# A nanobody against a Mur ligase domain protein

The target is the Mur ligase N-terminal catalytic domain-containing protein from a Chloroflexota bacterium.

Target sequence: MRLDELARGAGAVLEGDPEVEITGIAYDSRRVSPGDLFVAVHGLHVDGHHYVGDAVAKGAAAIALERRVEVPKGVAVLRMPSTRIGLAELSAEFYGPVR

Starting nanobody, numbered sequentially rather than by an antibody scheme: QVQLQESGGGLVQAGGSLRLSCAASGRTFSILEMGWFRQAPGKEREFVATVDWDDGSAVYADFVKGRFTLSRDNAKNMVYLQMNSLKPEDTAVYYCGAVVIDLDDPSRRVKFYWGQGTQVTVSS

Modelled complex:
Amino acid sequence: MRLDELARGAGAVLEGDPEVEITGIAYDSRRVSPGDLFVAVHGLHVDGHHYVGDAVAKGAAAIALERRVEVPKGVAVLRMPSTRIGLAELSAEFYGPVR
Amino acid sequence: QVQLQESGGGLVQAGGSLRLSCAASGRTFSILEMGWFRQAPGKEREFVATVDWDDGSAVYADFVKGRFTLSRDNAKNMVYLQMNSLKPEDTAVYYCGAVVIDLDDPSRRVKFYWGQGTQVTVSS
């Protein structure tokens, strides 16, 4: 799925290449596969925003963020007010039934 | 495969209350968050609320404005949406949605599942 199509329903501001192909969604930087959109969620026991570099190193094609952090050059970013809401909306758009 | 079963929809007068329930079942999965979306006639589906499965904290769409409360029961894999001060604008099909990890998938990528929806109708 194209990144711009994913971003449309999530209320996200897209920075970078809108035509990036997304093949999965990851929230855990340790389990990112090539082509994943990594969604940085602050919750549980860790803040996903601290692991953007790790996610990119494992092949994340794009990163979704709710606050400003350092992102490796050339990586597309979705900016949104809440990545908790964004994880739900992005996952629904990527895996959900026809709208 | 994860299945979601909603209940609790119905007809209520404006100002009234309803409680929606959703149960998740299936083989080996781990819930990350679970919550509700809605779709009114002629409109696109919109986010309502989601709860973090580990710490139980909930987040809500702005239009909720404290009228709805989302809670979860970890032991039963259930969520409940308490809807108070209902308005005609809340009339929609309400869909339970779950963000999960399929424990049989070695990639442990996120998956998403929908319920079939439950109708909520708020009359003026």
């Amino acid at each position: 799925m194209r990144l711009d199509e994913l971003a449309r329903g999530a209320g996200a501001v897209l920075e970078g290449d809108p035509e990036v192909e997304i093949t999965g969604i990851a929230y855990d930087s340790r389990r990112v596969s090539p082509g994943d959109l990594f969604v940085a969620v602050h919750g549980l026991h860790v803040d996903g925003h601290h692991y953007v570099g790790d996610a990119v190193a494992k092949g994340a094609a794009a990163i979704a963020l709710e606050r400003r952090v350092e992102v490796p050059k050339g990586v597309a970013v979705l900016r949104m007010p809440s990545t908790r809401i964004g994880l739900a909306e992005l996952s629904a758009e990527f895996y959900g039934p026809v709208r | 495969q994860v299945q979601l079963q909603e209940s609790g929809g119905g007809l209520v007068q404006a100002g009234g209350s309803l409680r929606l329930s959703c149960a998740a079942s299936g083989r080996t999965f781990s819930i990350l968050e679970m919550g509700w979306f809605r779709q009114a006639p002629g409109k696109e589906r919109e986010f309502v609320a989601t709860v973090d499965w580990d710490d139980g904290s909930a987040v809500y769409a702005d239009f909720v404005k404290g009228r709805f409360t989302l809670s979860r029961d970890n032991a039963k894999n259930m969520v409940y949406l308490q809807m108070n001060s209902l308005k005609p604008e809340d009339t929609a099909v309400y869909y339970c949605g779950a963000v999960v990890i399929d424990l049989d998938d070695p990639s442990r990528r996120v998956k998403f599942y929908w319920g079939q929806g439950t109708q909520v109708t708020v009359s003026s």

Every structure and every effect on binding described here comes from computation, not experiment.

## The surface around target R84 and L87

Q: I only have budget for variants predicted to improve binding. Does S to L at position 57 qualify?

A: It doesn't; predicted binding is flat. In CDR2, both serine and leucine only graze target R84, so the larger, greasier side chain seems to find little to bury. Binder D55 gains a salt bridge to R84 without evident benefit. The starting design remains the reference.

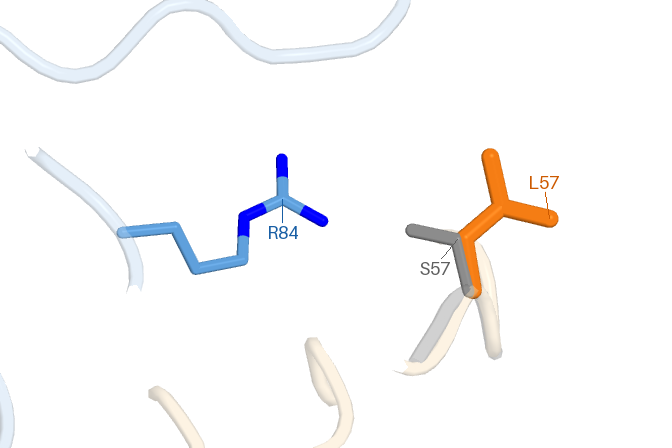
S to L at position 57 beside target R84, with the old side chain gray, the new one orange and target residues blue. Throughout, dashed lines are the polar contacts of just the one model drawn; only those that persist from model to model count as bonds in the text.

Q: How would you rate E to I at position 33, D to P at 54 and V to D at 99, made together?

A: Very harmful, by prediction, with no reliable bound structure. In the reference, binder E33 and V99 rest against target L87, while binder D54 brushes target L44. Aspartate at 99 would put a charge against a hydrophobic side chain, and proline could distort CDR2, but neither is tested alone. The edits are dropped.

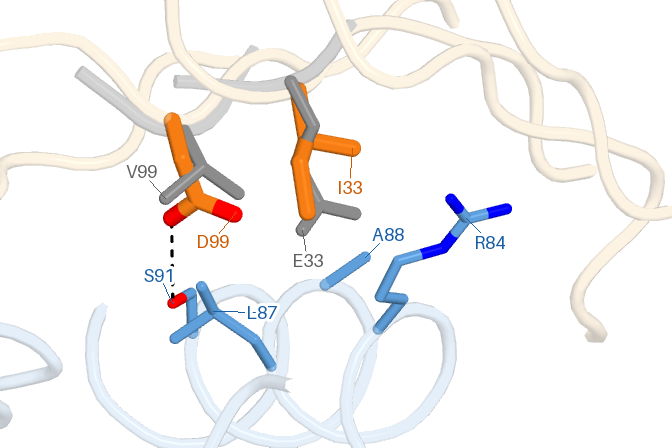
E to I at position 33 and V to D at 99, with target R84, L87, A88 and S91.

Q: How is the favourability of binding affected by L to V at position 32, D to E at 52 and S to G at 107?

A: It is essentially unaffected in the model. Valine lies against target Y27 as leucine did. Binder D52 had a salt bridge to target R84, whereas the longer glutamate only skims R84 and G43. Position 107 stays marginal, near target R31. That salt bridge may be dispensable, unless the other edits mask its loss. The reference stands.

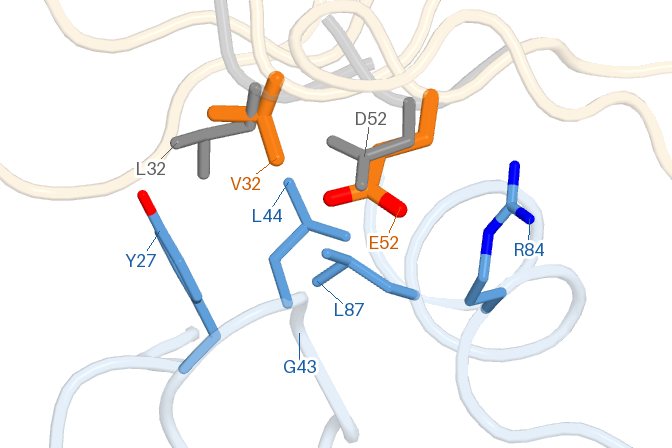
D to E at position 52 and L to V at 32, with target Y27, G43 and R84.

## CDR3 and the target loop around R31

Q: Does the variant with D to A at position 54, R to G at 108 and R to Y at 109 bind more tightly than the reference?

A: No, it is predicted to bind far less tightly, and no convincing complex emerges. Binder D54 had little contact, and binder R108 lay against the like-charged target R31. Binder R109 hydrogen-bonded to the backbone of target T23, touched G24 and formed a salt bridge with D36. Tyrosine cannot keep that bridge, and glycine may loosen CDR3, though their effects cannot be separated. Nothing is kept.

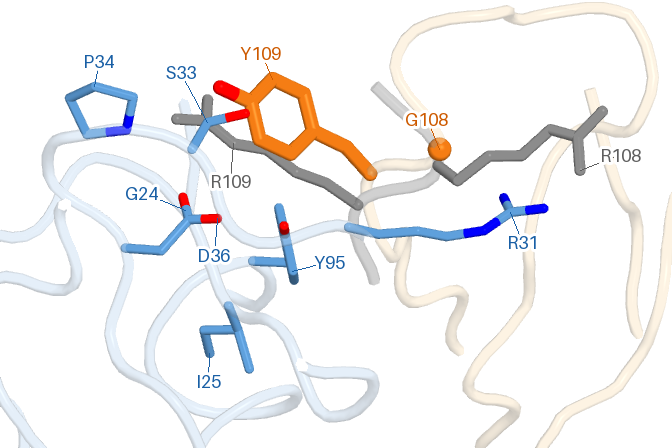
R to Y at position 109 and R to G at 108, with target G24, R31 and D36.

Q: In your opinion, do S to V at position 107, R to L at 108 and V to Y at 110 push affinity up or down?

A: Sharply down, the model suggests, with no dependable placement on the target. Binder S107 and R108 sat by target R31. Binder V110 nestled against target I25, paired backbones with it and hydrogen-bonded through its backbone to target Y95. A bulky tyrosine might prise this close fit apart, but the other edits could contribute. The reference is unchanged.

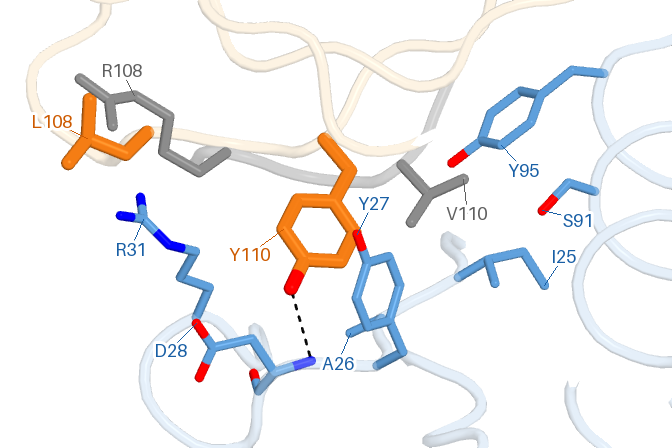
V to Y at position 110 and R to L at 108, with target I25, R31 and Y95.

Q: On a budget reserved for predicted gains, do L to V at position 32, I to Y at 101 and R to Q at 108 qualify?

A: They qualify; computed binding goes up. Position 32 keeps its contact with target Y27. Tyrosine at 101 also meets Y27 and, unlike isoleucine, reaches target R31, where an aromatic ring suits the flat, charged end of arginine. Glutamine at 108 still touches R31, without the like-charge repulsion. Either change may help, but neither is isolated. This variant becomes the reference.

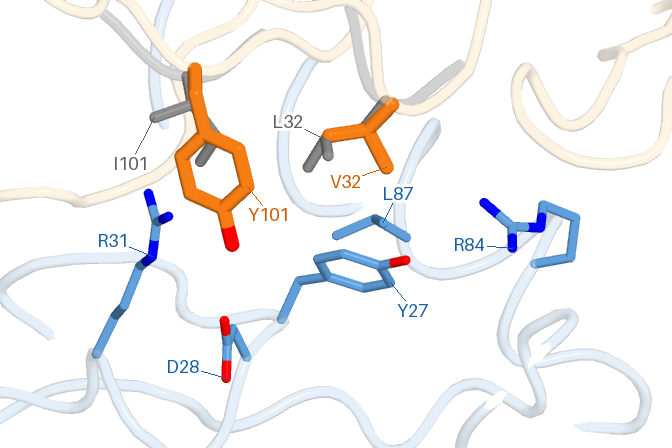
I to Y at position 101 and L to V at 32, with target Y27, D28 and R31.

## CDR1 and CDR2

Q: How does E to Q at position 33 rate as a modification?

A: Beneficial to binding, by prediction. In the current reference, this CDR1 glutamate touches target L87 and forms a salt bridge with target R84. Glutamine keeps the L87 contact and trades the bridge for hydrogen bonds to the backbone of R84 and A88. Its amide can donate hydrogen bonds and is cheaper to bury than a charge, which probably explains the gain. Binder F47 also reaches target A88, and binder S57 hydrogen-bonds to R84. Q33 joins the reference.

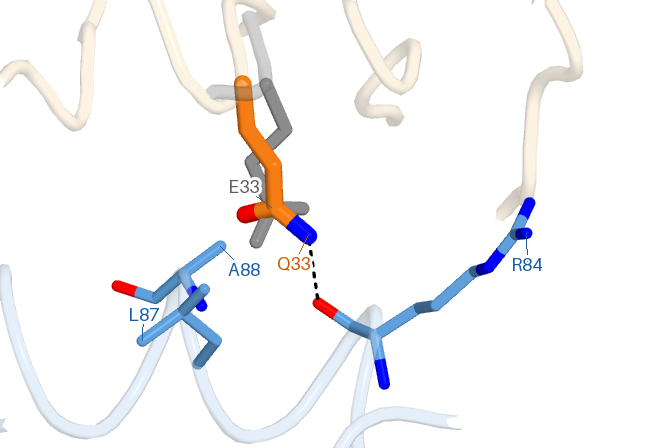
E to Q at position 33, with target R84, L87 and A88.

Q: What does D to V at position 55 do to the favourability of binding?

A: It leaves it about the same in the calculation. Both side chains lean on target L44, while binder V99 loses touch with target L87. Valine might seem the better partner for leucine, but it brings no net advantage, so D55 stays.

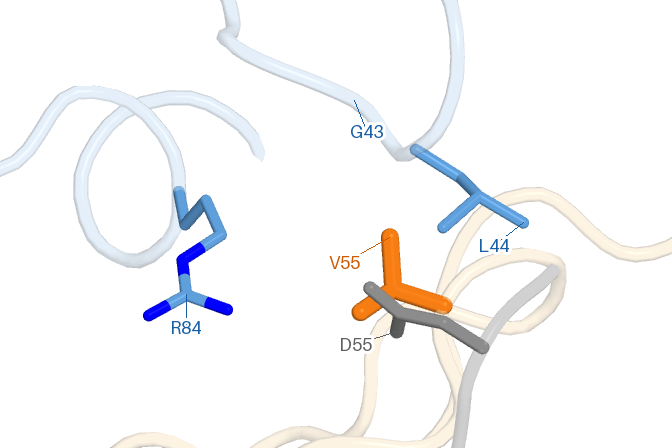
D to V at position 55, with target G43, L44 and R84.

Q: With V to I at position 32, S to R at 57 and L to D at 103, does the nanobody bind more tightly than the reference?

A: Yes, more tightly, as modelled. Isoleucine keeps the contact with target Y27. Arginine at 57 replaces a hydrogen bond to target R84 with packing against it, despite their like charges. Position 103 has no lasting target contact either way. Elsewhere, binder T50 gains target A88, while binder Q108 loses target R31. These contacts don't clearly explain the gain. All three edits enter the reference.

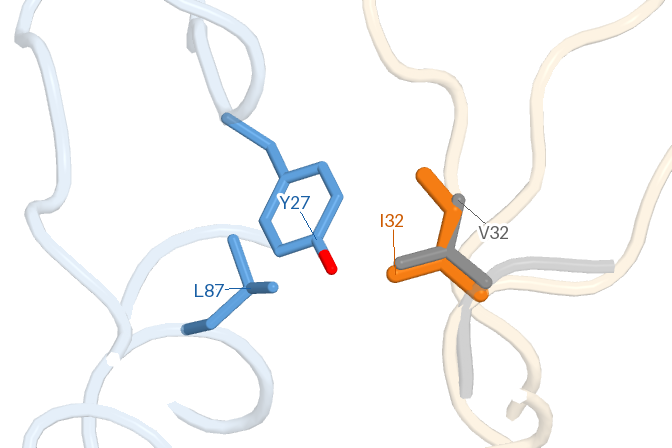
V to I at position 32, with target Y27 and L87.

## Position 33 and the length of CDR3

Q: Would you expect Q to N at position 33, Y to I at 101 and R to P at 109 to move affinity up or down?

A: Far down; the model finds no credible binding arrangement. Asparagine may be too short for the backbone hydrogen bonds of binder Q33. Binder Y101 now hydrogen-bonds to the backbone of target D28 and rests on R31, and isoleucine lacks its ring and hydroxyl. Proline at 109 cannot bridge to target D36 and constrains the loop. The causes are entangled, and the variant is discarded.

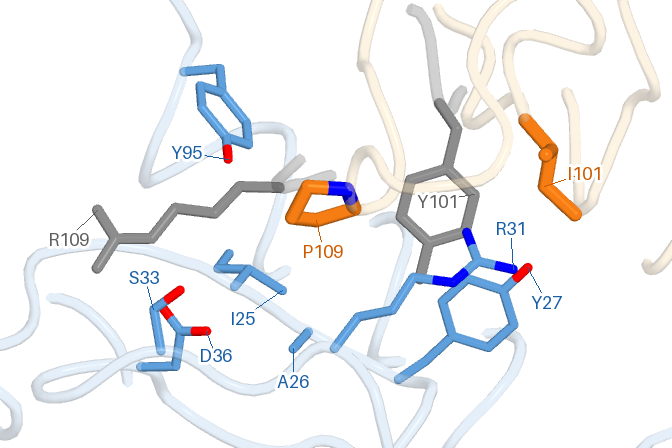
R to P at position 109 and Y to I at 101, with target Y27, R31 and D36.

Q: If I can pay only for predicted improvements, do I to L at position 32, Q to F at 33 and Y to I at 101 qualify?

A: They don't; predicted binding drops steeply, leaving no trustworthy complex. Binder L32 and I101 both lay against target Y27 in the starting design, so suspicion falls on phenylalanine. It is bulky and cannot make glutamine's hydrogen bonds to the backbone of target R84 and A88. That remains an inference, since the surroundings have changed. The reference holds.

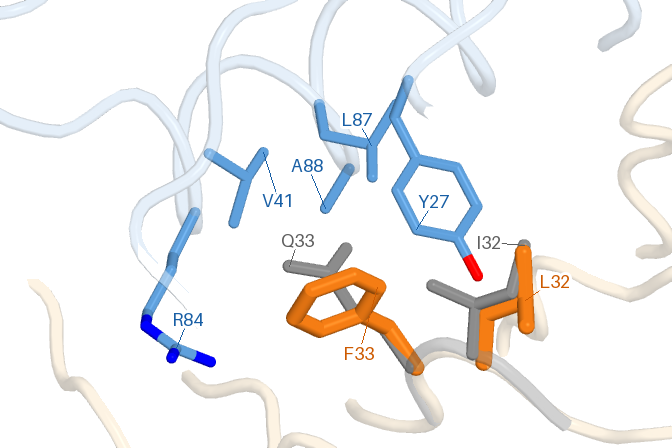
Q to F at position 33 and I to L at 32, with target Y27, R84, L87 and A88.

Q: What rating would you give Y to I at position 101, K to P at 111 and F to Y at 112?

A: Severely harmful to computed binding, with no well-defined docking. Binder K111 lay along target Y95, and binder F112 covered target S91, A92 and Y95. Proline could disturb this stretch of backbone, and an added hydroxyl may not fit at 112. The ring at 101 leaves target R31 too, so no edit can be singled out. None is retained.

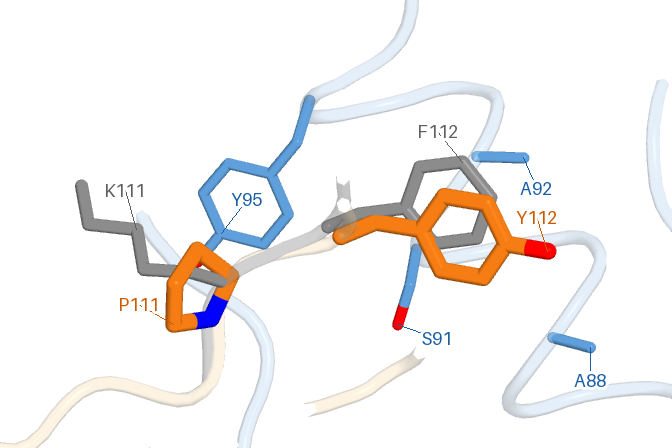
F to Y at position 112 and K to P at 111, with target S91, A92 and Y95.

Q: How does F to T at position 112 affect the favourability of binding?

A: It goes down in the prediction. Threonine still touches target S91 and Y95 but no longer reaches A92. Binder R45 picks up A92, evidently without making up the loss. The broad phenylalanine ring probably covers this helical surface better than a small polar side chain, and it stays.

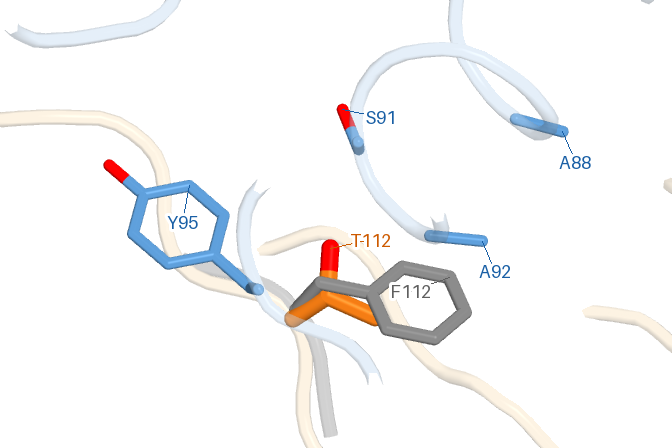
F to T at position 112, with target S91, A92 and Y95.

Q: Is binding tighter than the reference's with Q to N at position 33, R to P at 109 and V to A at 110?

A: No, it is expected to be much weaker, and the binder has no convincing position. Binder Y101 is kept this time, but the hydrogen bonds of binder Q33 and R109 are again at risk. Alanine also offers target I25 less hydrophobic surface than valine. Any of these could matter, and the variant is set aside.

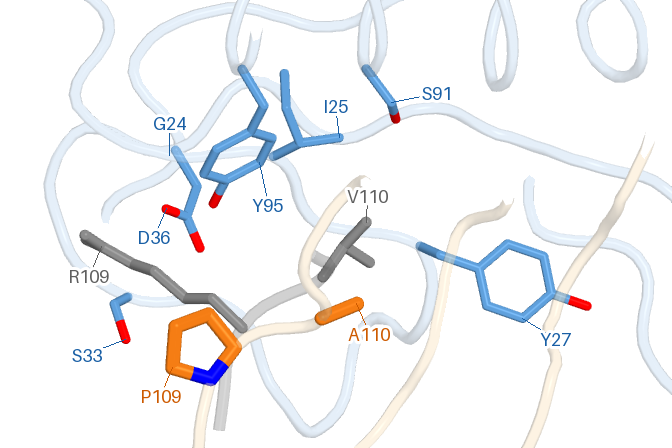
R to P at position 109 and V to A at 110, laid onto the reference's pose, with target I25, D36 and Y95.

Q: Which way do you think Q to N at position 33, Y to I at 101 and V to A at 110 push affinity?

A: Strongly down, according to the model, again without a reliable complex. Binder R109 is intact, so keeping it is not enough. All three side chains shrink, plausibly weakening contacts at target R84 and A88, at D28 and R31, and at I25. The reference remains.

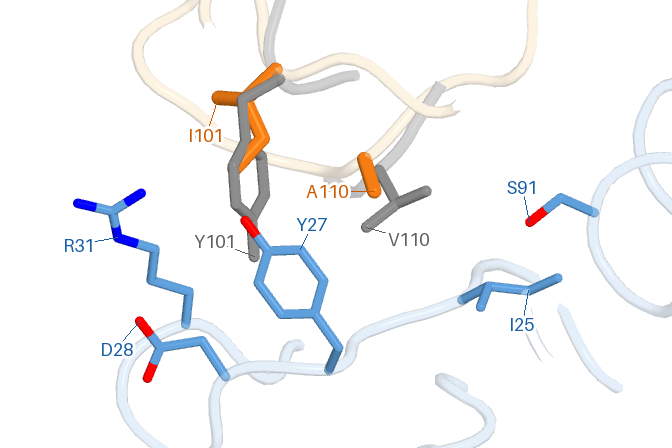
V to A at position 110 and Y to I at 101, with target I25, D28 and R31.

Q: Does R to Q at position 109 qualify for a budget limited to predicted gains?

A: It doesn't; modelled binding is about level. Glutamine swaps the salt bridge with target D36 for a hydrogen bond and gives up contacts with target T23, G24 and P34. Binder V110 regains backbone pairing with target I25 and touches A26, perhaps compensating. Positive charge thus seems optional here, so its loss alone is unlikely to explain the tyrosine and proline variants. R109 stays.

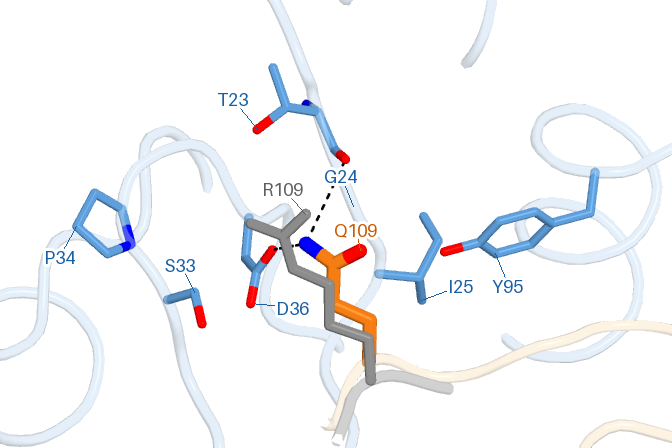
R to Q at position 109, with target T23, G24, P34 and D36.

## The whole interface

The best design carries I32, Q33, R57, Y101, D103 and Q108, and is predicted to bind far better than the start, in a confidently modelled complex.

Final sequence: QVQLQESGGGLVQAGGSLRLSCAASGRTFSIIQMGWFRQAPGKEREFVATVDWDDGRAVYADFVKGRFTLSRDNAKNMVYLQMNSLKPEDTAVYYCGAVVYDDDDPSQRVKFYWGQGTQVTVSS

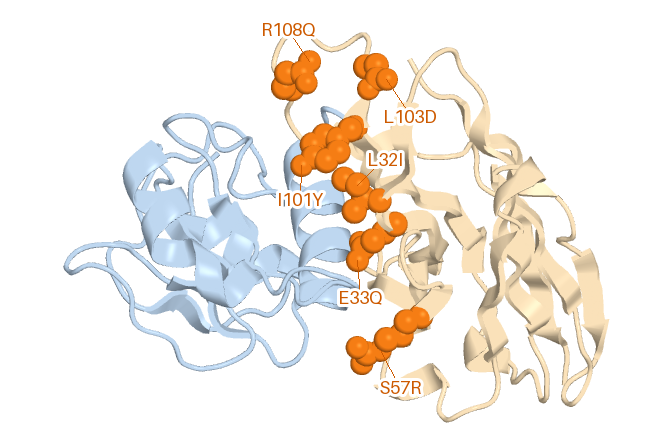
The final complex, with the target pale blue, the binder pale orange and side chains that differ from the start as orange spheres.

Along the target helix from R84 to Y95, the predictions favor glutamine at binder position 33, hydrogen-bonding to the backbone, and phenylalanine at 112. Single edits support both choices. Binder F37, F47, V99 and W114 add hydrophobic cover, while D52 and D55 pair with target R84, though neither charge is shown to be essential.

On the target's loops, the predictions favor an aliphatic side chain at binder position 32 against Y27, valine at 110 against I25, and a long polar residue at 109 facing D36. Tyrosine at 101 and neutral glutamine at 108, near target R31, are supported only as part of a group.

The predictions argue against glutamate at 33 and threonine at 112, and show no reward for hydrophobic swaps at 55 or 57. More tentatively, since these edits came in combinations, avoid a shorter or hydrophobic side chain at 33, a charge at 99, a size change at 110, and proline at 54, 109 or 111.